Mutating a nanobody against a phage head-tail adaptor

The target, a phage head-tail adaptor from an uncultured Clostridium species: MFLDKVLYFLTEYTEQNRIGNNIKKYSKRKVFCSEKSVGQNQFYQAQMIGLEPAYVLVIRPFEYKNERLVEYNGIMFKILKVFKKSSTELEITLEAVKIGE

The starting nanobody: DVQLVESGGGLVQPGGSLRLSCAASGRTSSIDAMGWFRQAPGKEREFVVAITRSLYVLDAVSLEGRFTISRDNAKNTVYLQINSLRPEDTAVYYCASAGKGRISYKNPRVGYDYWGQGTLVTVSS

Predicted complex (target, then binder):
Amino acid sequence: MFLDKVLYFLTEYTEQNRIGNNIKKYSKRKVFCSEKSVGQNQFYQAQMIGLEPAYVLVIRPFEYKNERLVEYNGIMFKILKVFKKSSTELEITLEAVKIGE
Amino acid sequence: DVQLVESGGGLVQPGGSLRLSCAASGRTSSIDAMGWFRQAPGKEREFVVAITRSLYVLDAVSLEGRFTISRDNAKNTVYLQINSLRPEDTAVYYCASAGKGRISYKNPRVGYDYWGQGTLVTVSS
Repeated sequence: MFLDKVLYFLTEYTEQNRIGNNIKKYSKRKVFCSEKSVGQNQFYQAQMIGLEPAYVLVIRPFEYKNERLVEYNGIMFKILKVFKKSSTELEITLEAVKIGE
Repeated sequence: DVQLVESGGGLVQPGGSLRLSCAASGRTSSIDAMGWFRQAPGKEREFVVAITRSLYVLDAVSLEGRFTISRDNAKNTVYLQINSLRPEDTAVYYCASAGKGRISYKNPRVGYDYWGQGTLVTVSS
């Protein structure tokens, strides 16, 4: 497994701007990952969950701190599920964020 | 044919807010994704955010919490709320639309079939 990609775990917080409005912000924590390849097509086809199937990324298990949001390739995703494959590999399944719920 | 008309651009002070609108007309039943791009002077057009008819969001810059997309399917209109405006947000903002299955999260810059004329946002210093 090559950890040749980067994801950022996101933690939401609120900050007031100069005129008093609340602004949602994210702190980012960089984590190296690998992207699982083509073998996920059946999973994505069966779900039909919006634009494109989600990513599955692999990280070392100690990097995960129960975050709910990830930035990957400049796009925000939510974590659908987390699966510990081994003592050294944690799989994180990403899906697009849906608003209005 | 689909027509897209942006509005809401203008001159604003740093730290201010703007709400951009994009209204679609024509063959609107063919639209699934609607989104925003921007082009600053001397730079390439960049993807900002898109939203599907089912309200799934692909978001390139909202990670700073300043850009929020919303959609009114009954009006065939999408909105971009831009808060805490900075001089680097100065650009022409373009609305674009795509049919179902045309865009992807791996390359959200491609697959848009129709484009608006753009609305200028200027953030003074």

Numbering is sequential along each chain, with no antibody scheme. Target residues are always labelled as such; all others belong to the nanobody. The structures and binding verdicts here all come from computation, not from experiment.

The site combines target strands and loops. In the nanobody's CDR2 loop, Leu55, Val57 and Asp59 form backbone hydrogen bonds with target Ile99, Val97 and Met76, respectively, while Tyr56 lies against target Gly50, Ala96 and Lys98. CDR3 supplies the ring of Tyr105 and a salt bridge from Lys106 to target Glu35. Pro108 and framework residue Phe47 both rest on target Ile75.

Each design is made from, and compared with, the best one so far, called the parent.

1. What does Leu58Ile/Tyr105Arg do? Leu58 grazes target Ile75, and Tyr105 lies against target Glu52, Ala54 and Phe77. Prediction: binding is greatly reduced, and no reliable pose emerges. Putting a charged chain on a partly nonpolar patch may be costly, but the two mutations cannot be judged separately.

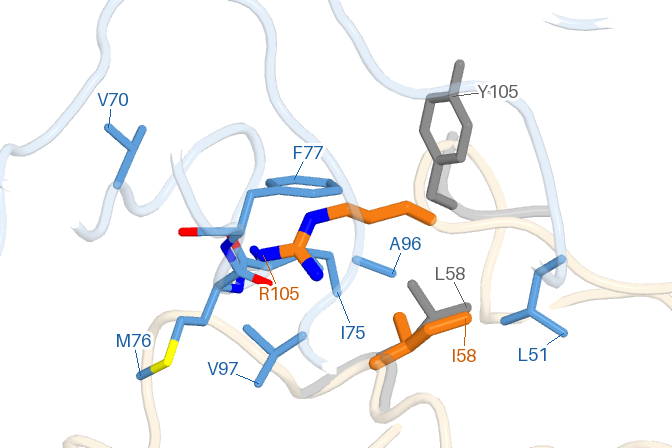
Tyr105Arg/Leu58Ile is laid onto the parent's pose near target Ile75, Phe77 and Ala96, with old side chains in gray, new ones in orange and target residues in blue. These views use one predicted model apiece and draw its polar contacts as dashes; the description keeps to bonds found in a majority of the models.

2. How does Val57Ala/Ser104Thr fare? Val57 bonds to the backbone of target Val97 and touches target Ile99, while Ser104 just reaches target Glu52. Prediction: the pair is harmless, with binding about unchanged, and the parent stays. Ala57 keeps both contacts, and Thr104 has no steady partner. Position 57 probably works mainly through its backbone.

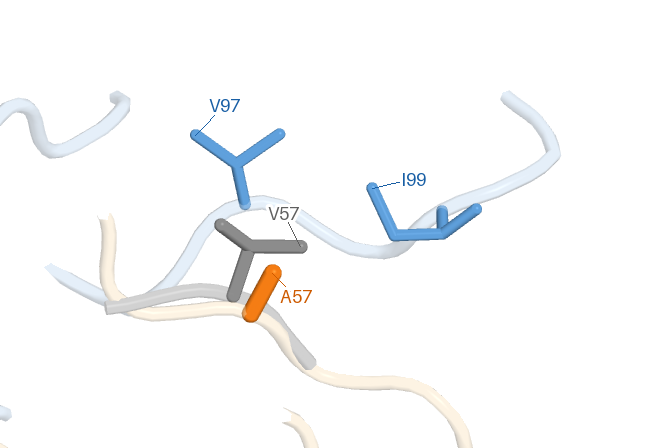
Val57Ala is shown with target Val97 and Ile99.

3. What follows from Ile103Gly/Pro108Ile? Ile103 has no lasting target contact, and Pro108 rests on target Ile75. Prediction: binding is reduced. The nanobody cannot be placed with confidence, so its new contacts are unknown. Adding glycine and removing proline both free the backbone, which may leave CDR3 too loose.

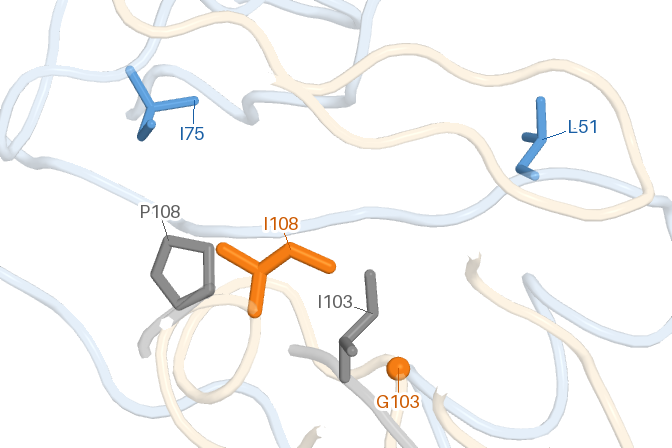
Pro108Ile/Ile103Gly appears beside target Leu51 and Ile75.

4. What is the effect of Tyr56Val/Lys106Phe? Tyr56 covers target Gly50, Ala96 and Lys98, while Lys106 pairs with target Glu35 and leans on target Tyr55. Prediction: these mutations are very harmful, leaving no dependable pose. Valine lacks the ring's reach and phenylalanine cannot form a salt bridge, so either loss could be responsible.

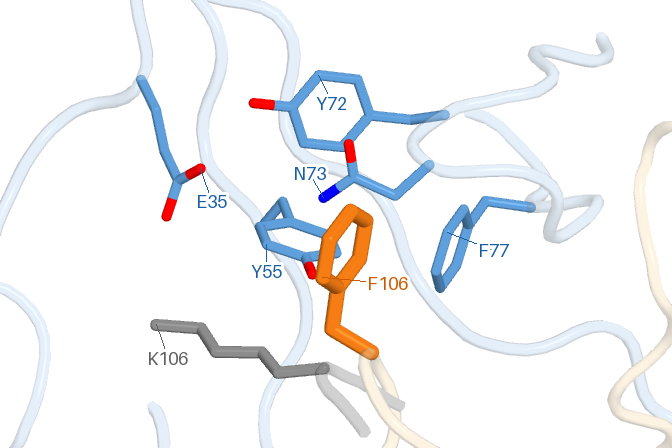
Lys106Phe is overlaid on the parent's pose, near target Glu35, Tyr55 and Phe77.

5. How does Ile103Gly/Tyr105Phe compare with the parent? Ile103 has no steady partner, whereas Tyr105 meets target Glu52, Ala54 and Phe77. Prediction: binding falls sharply, and the pose is uncertain. Phenylalanine removes only a hydroxyl, so suspicion falls on the glycine shared with design 3, though neither design isolates it.

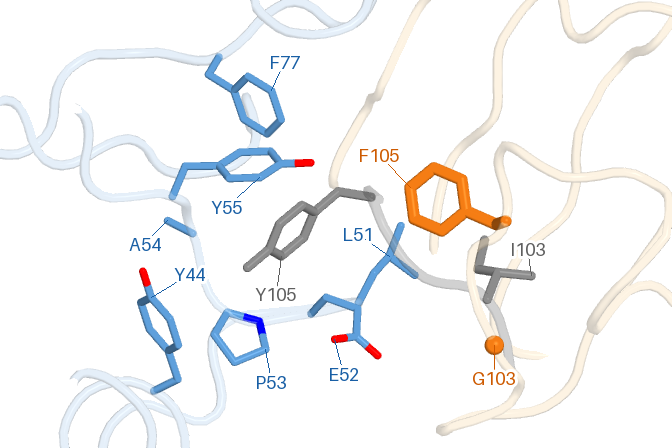
Tyr105Phe/Ile103Gly is placed on the parent's pose, with target Glu52, Ala54, Tyr55 and Phe77.

6. What happens with Leu58Ile/Tyr105Ile? Leu58 lightly touches target Ile75, and Tyr105 sits on target Glu52, Ala54 and Phe77. Prediction: the pair is harmful, and no convincing pose is found. Both replacements are hydrophobic, which suggests that shape also matters at one or both positions.

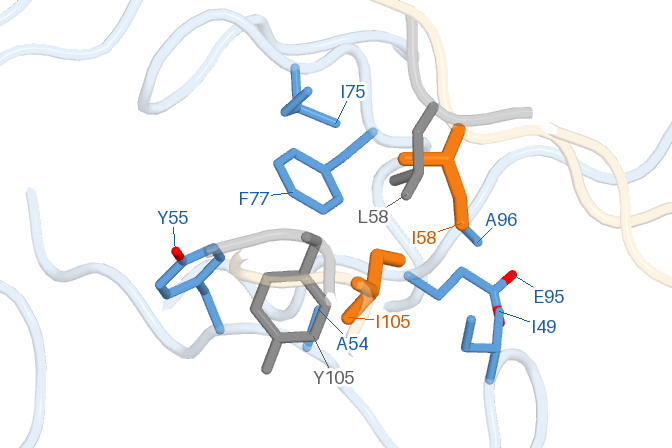
Tyr105Ile/Leu58Ile is drawn among target Ile49, Ala54, Ile75 and Phe77.

7. What does Leu55Gln/Tyr105Arg do? Leu55 bonds backbone to backbone with target Ile99, and Tyr105 contacts target Glu52, Ala54 and Phe77. Prediction: binding is reduced, so the starting nanobody remains the parent. There is no trustworthy pose to inspect. Glutamine could still make a backbone bond, leaving the lost ring as the likelier cause.

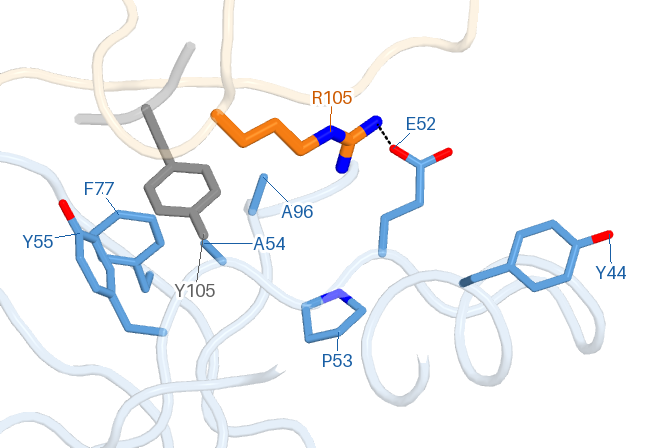
Tyr105Arg is shown near target Glu52, Ala54, Tyr55 and Phe77.

8. How does Asp59Ile/Ile103Leu fare? Asp59 shares a backbone hydrogen bond with target Met76, and Ile103 has no steady contact. Prediction: binding is improved, and this design becomes the parent. Ile59 keeps the bond, and Leu103 brushes target Gln47. Elsewhere, Leu58 gains target Phe77 and Ala96, and Glu64 meets target Tyr26. Isoleucine favors an extended backbone and may suit this nonpolar target strand better than aspartate, although Leu103 could share the credit.

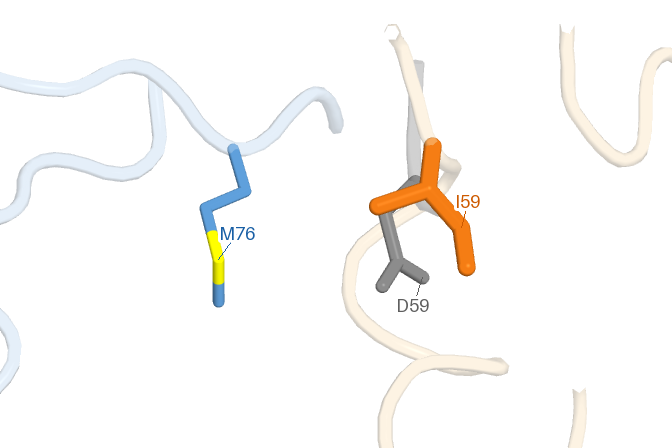
Asp59Ile appears next to target Met76.

9. What comes of Tyr105Phe/Arg109Lys? In the new parent, Tyr105 touches target Glu52 and Ala54, and Arg109 rests on target Ile75. Prediction: binding is essentially unchanged, and the mutations are not kept. Phe105 holds both contacts and adds target Ala96, Lys109 has no steady partner, and Tyr56 gains target Glu95. The hydroxyl at 105 seems dispensable in this parent, unless gains and losses cancel.

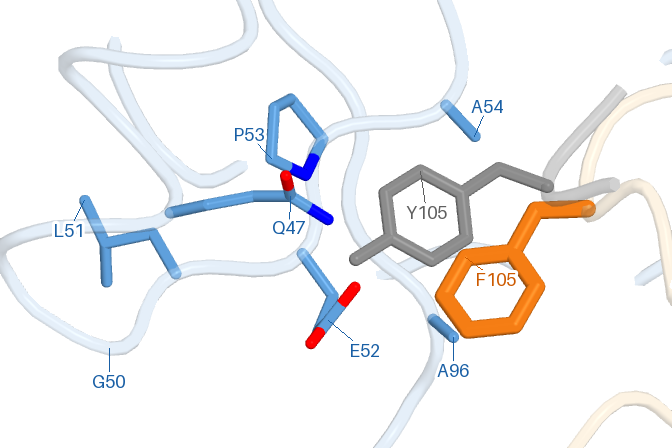
Tyr105Phe is drawn with target Glu52, Ala54 and Ala96.

10. What is the effect of Ser54Glu/Tyr56Leu? Ser54 skims target Lys98, and Tyr56 lies on target Ala96 and Lys98. Prediction: the pair is harmful. Glu54 still only skims target Lys98, forming no salt bridge, while Leu56 trades target Ala96 for target Glu52. Leucine may fit this surface less well than a flat ring.

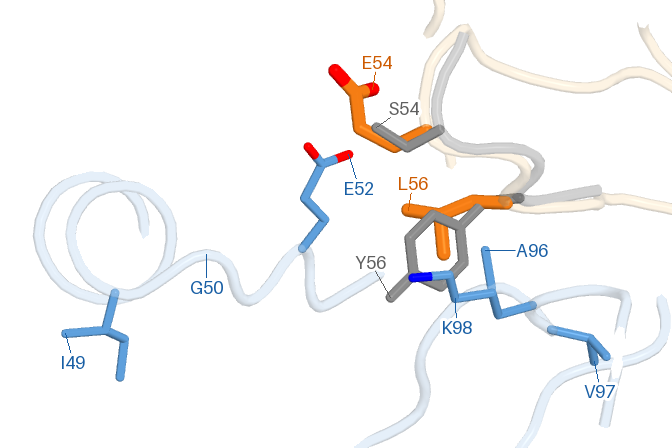
Tyr56Leu/Ser54Glu is shown beside target Glu52, Ala96 and Lys98.

11. How does Leu55Met/Tyr56Lys compare? Leu55 bonds to the backbone of target Ile99, and Tyr56 contacts target Ala96 and Lys98. Prediction: binding is reduced. Met55 keeps the bond and also presses on target Ile99, but Lys56 retains only target Ala96, and Pro108 loses its packing against target Ile75. The missing ring, perhaps with repulsion from target Lys98, is a plausible cause.

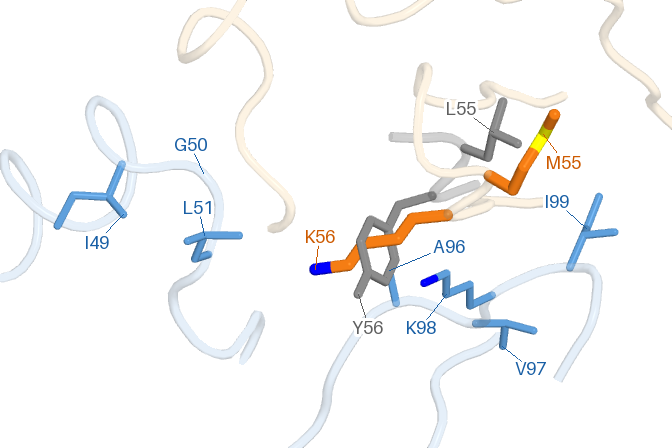
Tyr56Lys/Leu55Met appears with target Ala96, Lys98 and Ile99.

12. What happens with Tyr56Leu/Gly101Ala? Tyr56 rests on target Ala96 and Lys98, while Gly101 has no regular target contact. Prediction: this combination is harmful. Leu56 keeps both partners and adds target Glu52, and Ala101 finds none, so the contacts do not explain the drop. With design 10, it points to leucine as a poor substitute for Tyr56.

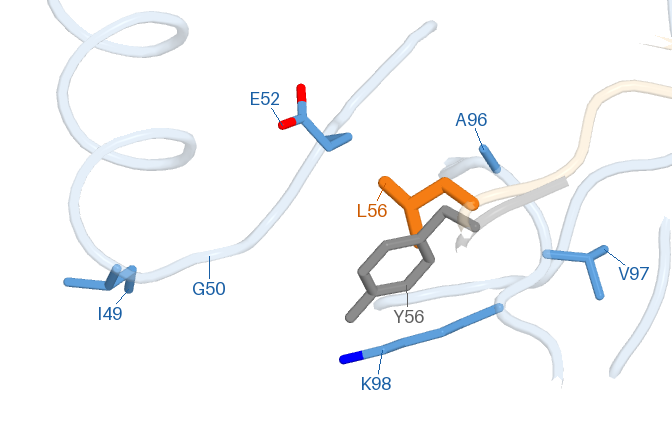
Tyr56Leu is drawn near target Glu52, Ala96 and Lys98.

13. What does Ile59Asp/Ser104Phe do? Ile59 makes the backbone bond with target Met76, and Ser104 just reaches target Gln47. Prediction: binding is reduced, and the nanobody sits in a different pose. Asp59 now forms a hydrogen bond and a salt bridge with target Lys28, while Phe104 lands on target Ile99. Either the restored charge or the bulky ring may disfavor the parent's arrangement.

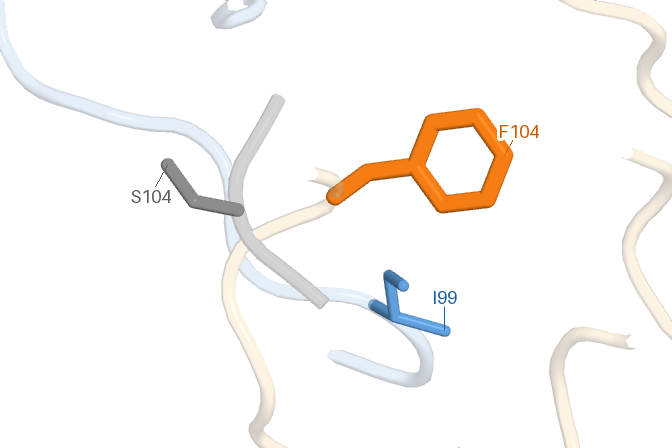
Ser104Phe is shown by target Ile99, with the parent laid onto the new pose.

14. What follows from Tyr56Asp/Tyr105Arg? Tyr56 touches target Ala96 and Lys98, and Tyr105 touches target Glu52 and Ala54. Prediction: the mutations are harmful. Asp56 keeps target Ala96 and forms a salt bridge with target Lys98, Arg105 forms another with target Glu52, and the Ser54 backbone bonds to target Lys98. However, Asp56 also sits near the like charge of target Glu52. Charged groups give up water to pair, and these bridges probably cannot repay the loss of two rings.

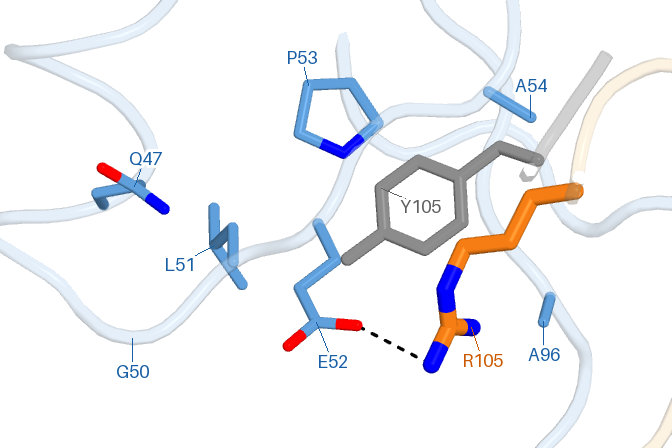
Tyr105Arg appears among target Gln47, Glu52 and Ala54.

15. How does Leu58Arg/Tyr105Ile fare? Leu58 nestles against target Ile75, Phe77 and Ala96, and Tyr105 against target Glu52 and Ala54. Prediction: binding is reduced, and design 8 remains the parent. The pose shifts, with Arg58 pairing with target Glu52. Ile105 meets target Gln40 and Phe43, its backbone bonding to target Tyr55. Leu103 bonds to target Gln40, and Pro108 loses its hold on target Ile75. Arginine is probably ill suited to leucine's nonpolar patch, though the missing ring may also contribute.

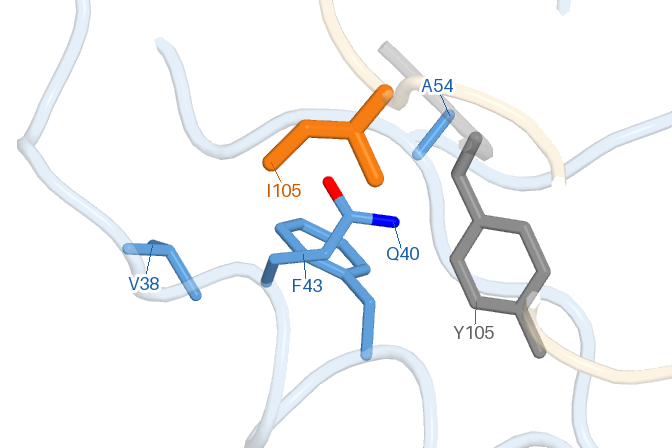
Tyr105Ile is shown with target Gln40, Phe43 and Ala54, with the parent overlaid on the new pose.

16. What does Val57Ala/Ser104Thr do in the current parent? Val57 bonds to target Val97 and touches target Ile99, while Ser104 grazes target Gln47. Prediction: the pair is helpful and is carried forward. Ala57 keeps both contacts, Thr104 settles against target Gln47, and Tyr105 gains a backbone bond to that residue. Ile59 reaches target Val97 and Ile69 reaches target Ile99, although Leu58 loses target Ala96 and Lys106 loses a hydrogen bond to target Tyr55. The same pair is neutral in design 2, so its benefit seems to depend on design 8 bringing CDR3 near target Gln47.

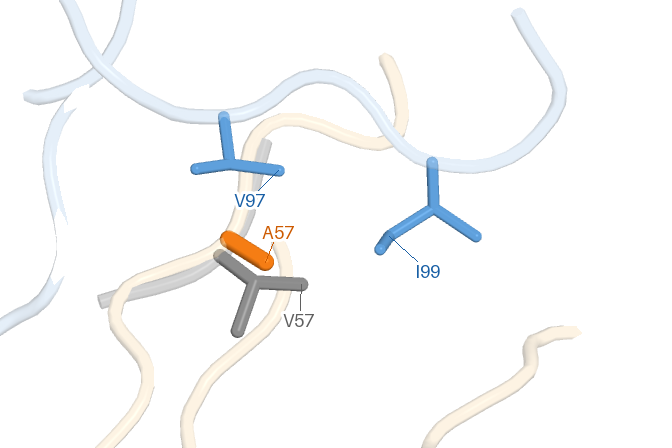
Val57Ala is drawn beside target Val97 and Ile99.

17. What comes of Ile51Val/Pro108Val? Ile51 rests on target Ile99, and Pro108 now only brushes target Ile75. Prediction: binding is improved, making this the new parent. Val51 keeps its contact, and Val108 meets target Ile49. Thr104 gains target Met48, Lys106 gains target Ala46, and Arg109 bonds to the backbone of target Asn73. Ala57 and Ile59 lose their packing against target Ile99 and Val97, respectively. Replacing proline may let CDR3 fit the target loop more closely, but Val51 could also contribute.

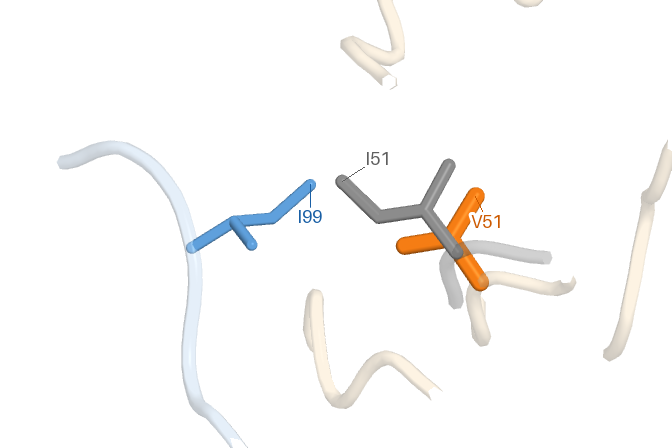
Ile51Val appears next to target Ile99.

18. What is the effect of Leu55Arg/Tyr105Trp? Leu55 touches target Lys98 and Ile99, bonding to the latter's backbone. Tyr105 is surrounded by target Gln47, Met48, Ile49, Ala54, Tyr55, Phe77 and Ala96, and its hydroxyl bonds to the backbone of target Gly50 and Leu51. Prediction: binding is reduced, and the parent stays. Arg55 keeps target Ile99 but trades target Lys98 for target Glu101. Trp105 retains much of the packing and a backbone bond to target Gln47, without the hydroxyl's bonds. Ile59 and Val108 gain contacts, but Thr52 loses target Ile49, and Leu58 loses target Ile75 and Phe77. The larger ring may displace its neighbors.

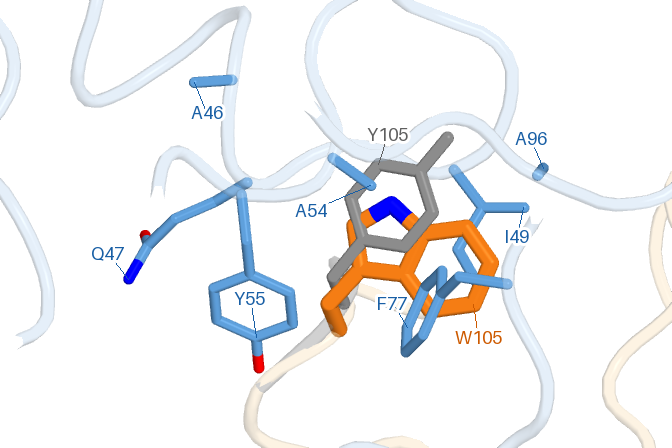
Tyr105Trp is shown among target Gln47, Ile49, Ala54, Tyr55, Phe77 and Ala96.

The best overall is design 17, carrying Ile51Val/Val57Ala/Asp59Ile/Ile103Leu/Ser104Thr/Pro108Val. Its predicted binding is greatly improved over the start, and its interface is modelled with confidence.

Its sequence: DVQLVESGGGLVQPGGSLRLSCAASGRTSSIDAMGWFRQAPGKEREFVVAVTRSLYALIAVSLEGRFTISRDNAKNTVYLQINSLRPEDTAVYYCASAGKGRLTYKNVRVGYDYWGQGTLVTVSS

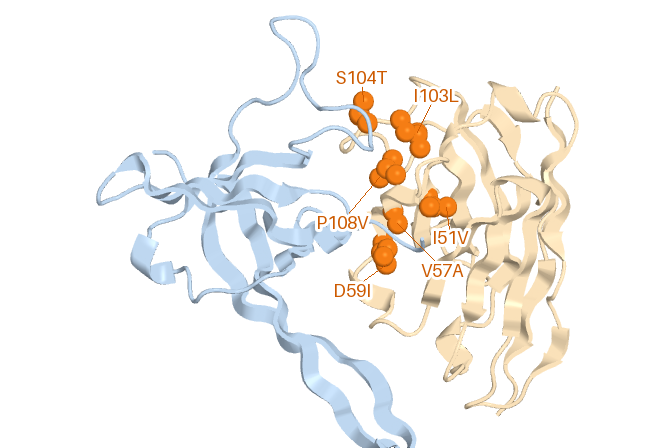
The whole final complex shows the target in pale blue and the nanobody in pale orange, with side chains that differ from the start as orange spheres.

For this target, the predictions favor backbone pairing supported by nonpolar packing. Positions 55, 57, 59 and 61 bond to target Ile99, Val97, Met76 and Gly74, respectively. Alanine suffices at 57, and the favored design has isoleucine at 59 and valine at 51. Tyrosine is preferred at 56, against target Ala96 and Lys98, and leucine at 58, against target Ile49, Ile75 and Phe77.

In CDR3, the predictions favor Leu103, Thr104 and Val108 along the target loop from Ala46 to Ile49, with Lys106 paired to target Glu35 and Arg109 reaching target Asn73. Position 105 suits tyrosine, whose ring packs while its hydroxyl bonds to the target backbone. Phenylalanine is tolerated there in one intermediate parent.

The predictions disfavor designs with a nonaromatic residue at 56 or 105, tryptophan at 105, glycine at 103, arginine at 58, or phenylalanine at 104 or 106, even where new salt bridges form. Because every mutation comes paired with another, these single-position preferences are inferences, and they may change with the parent.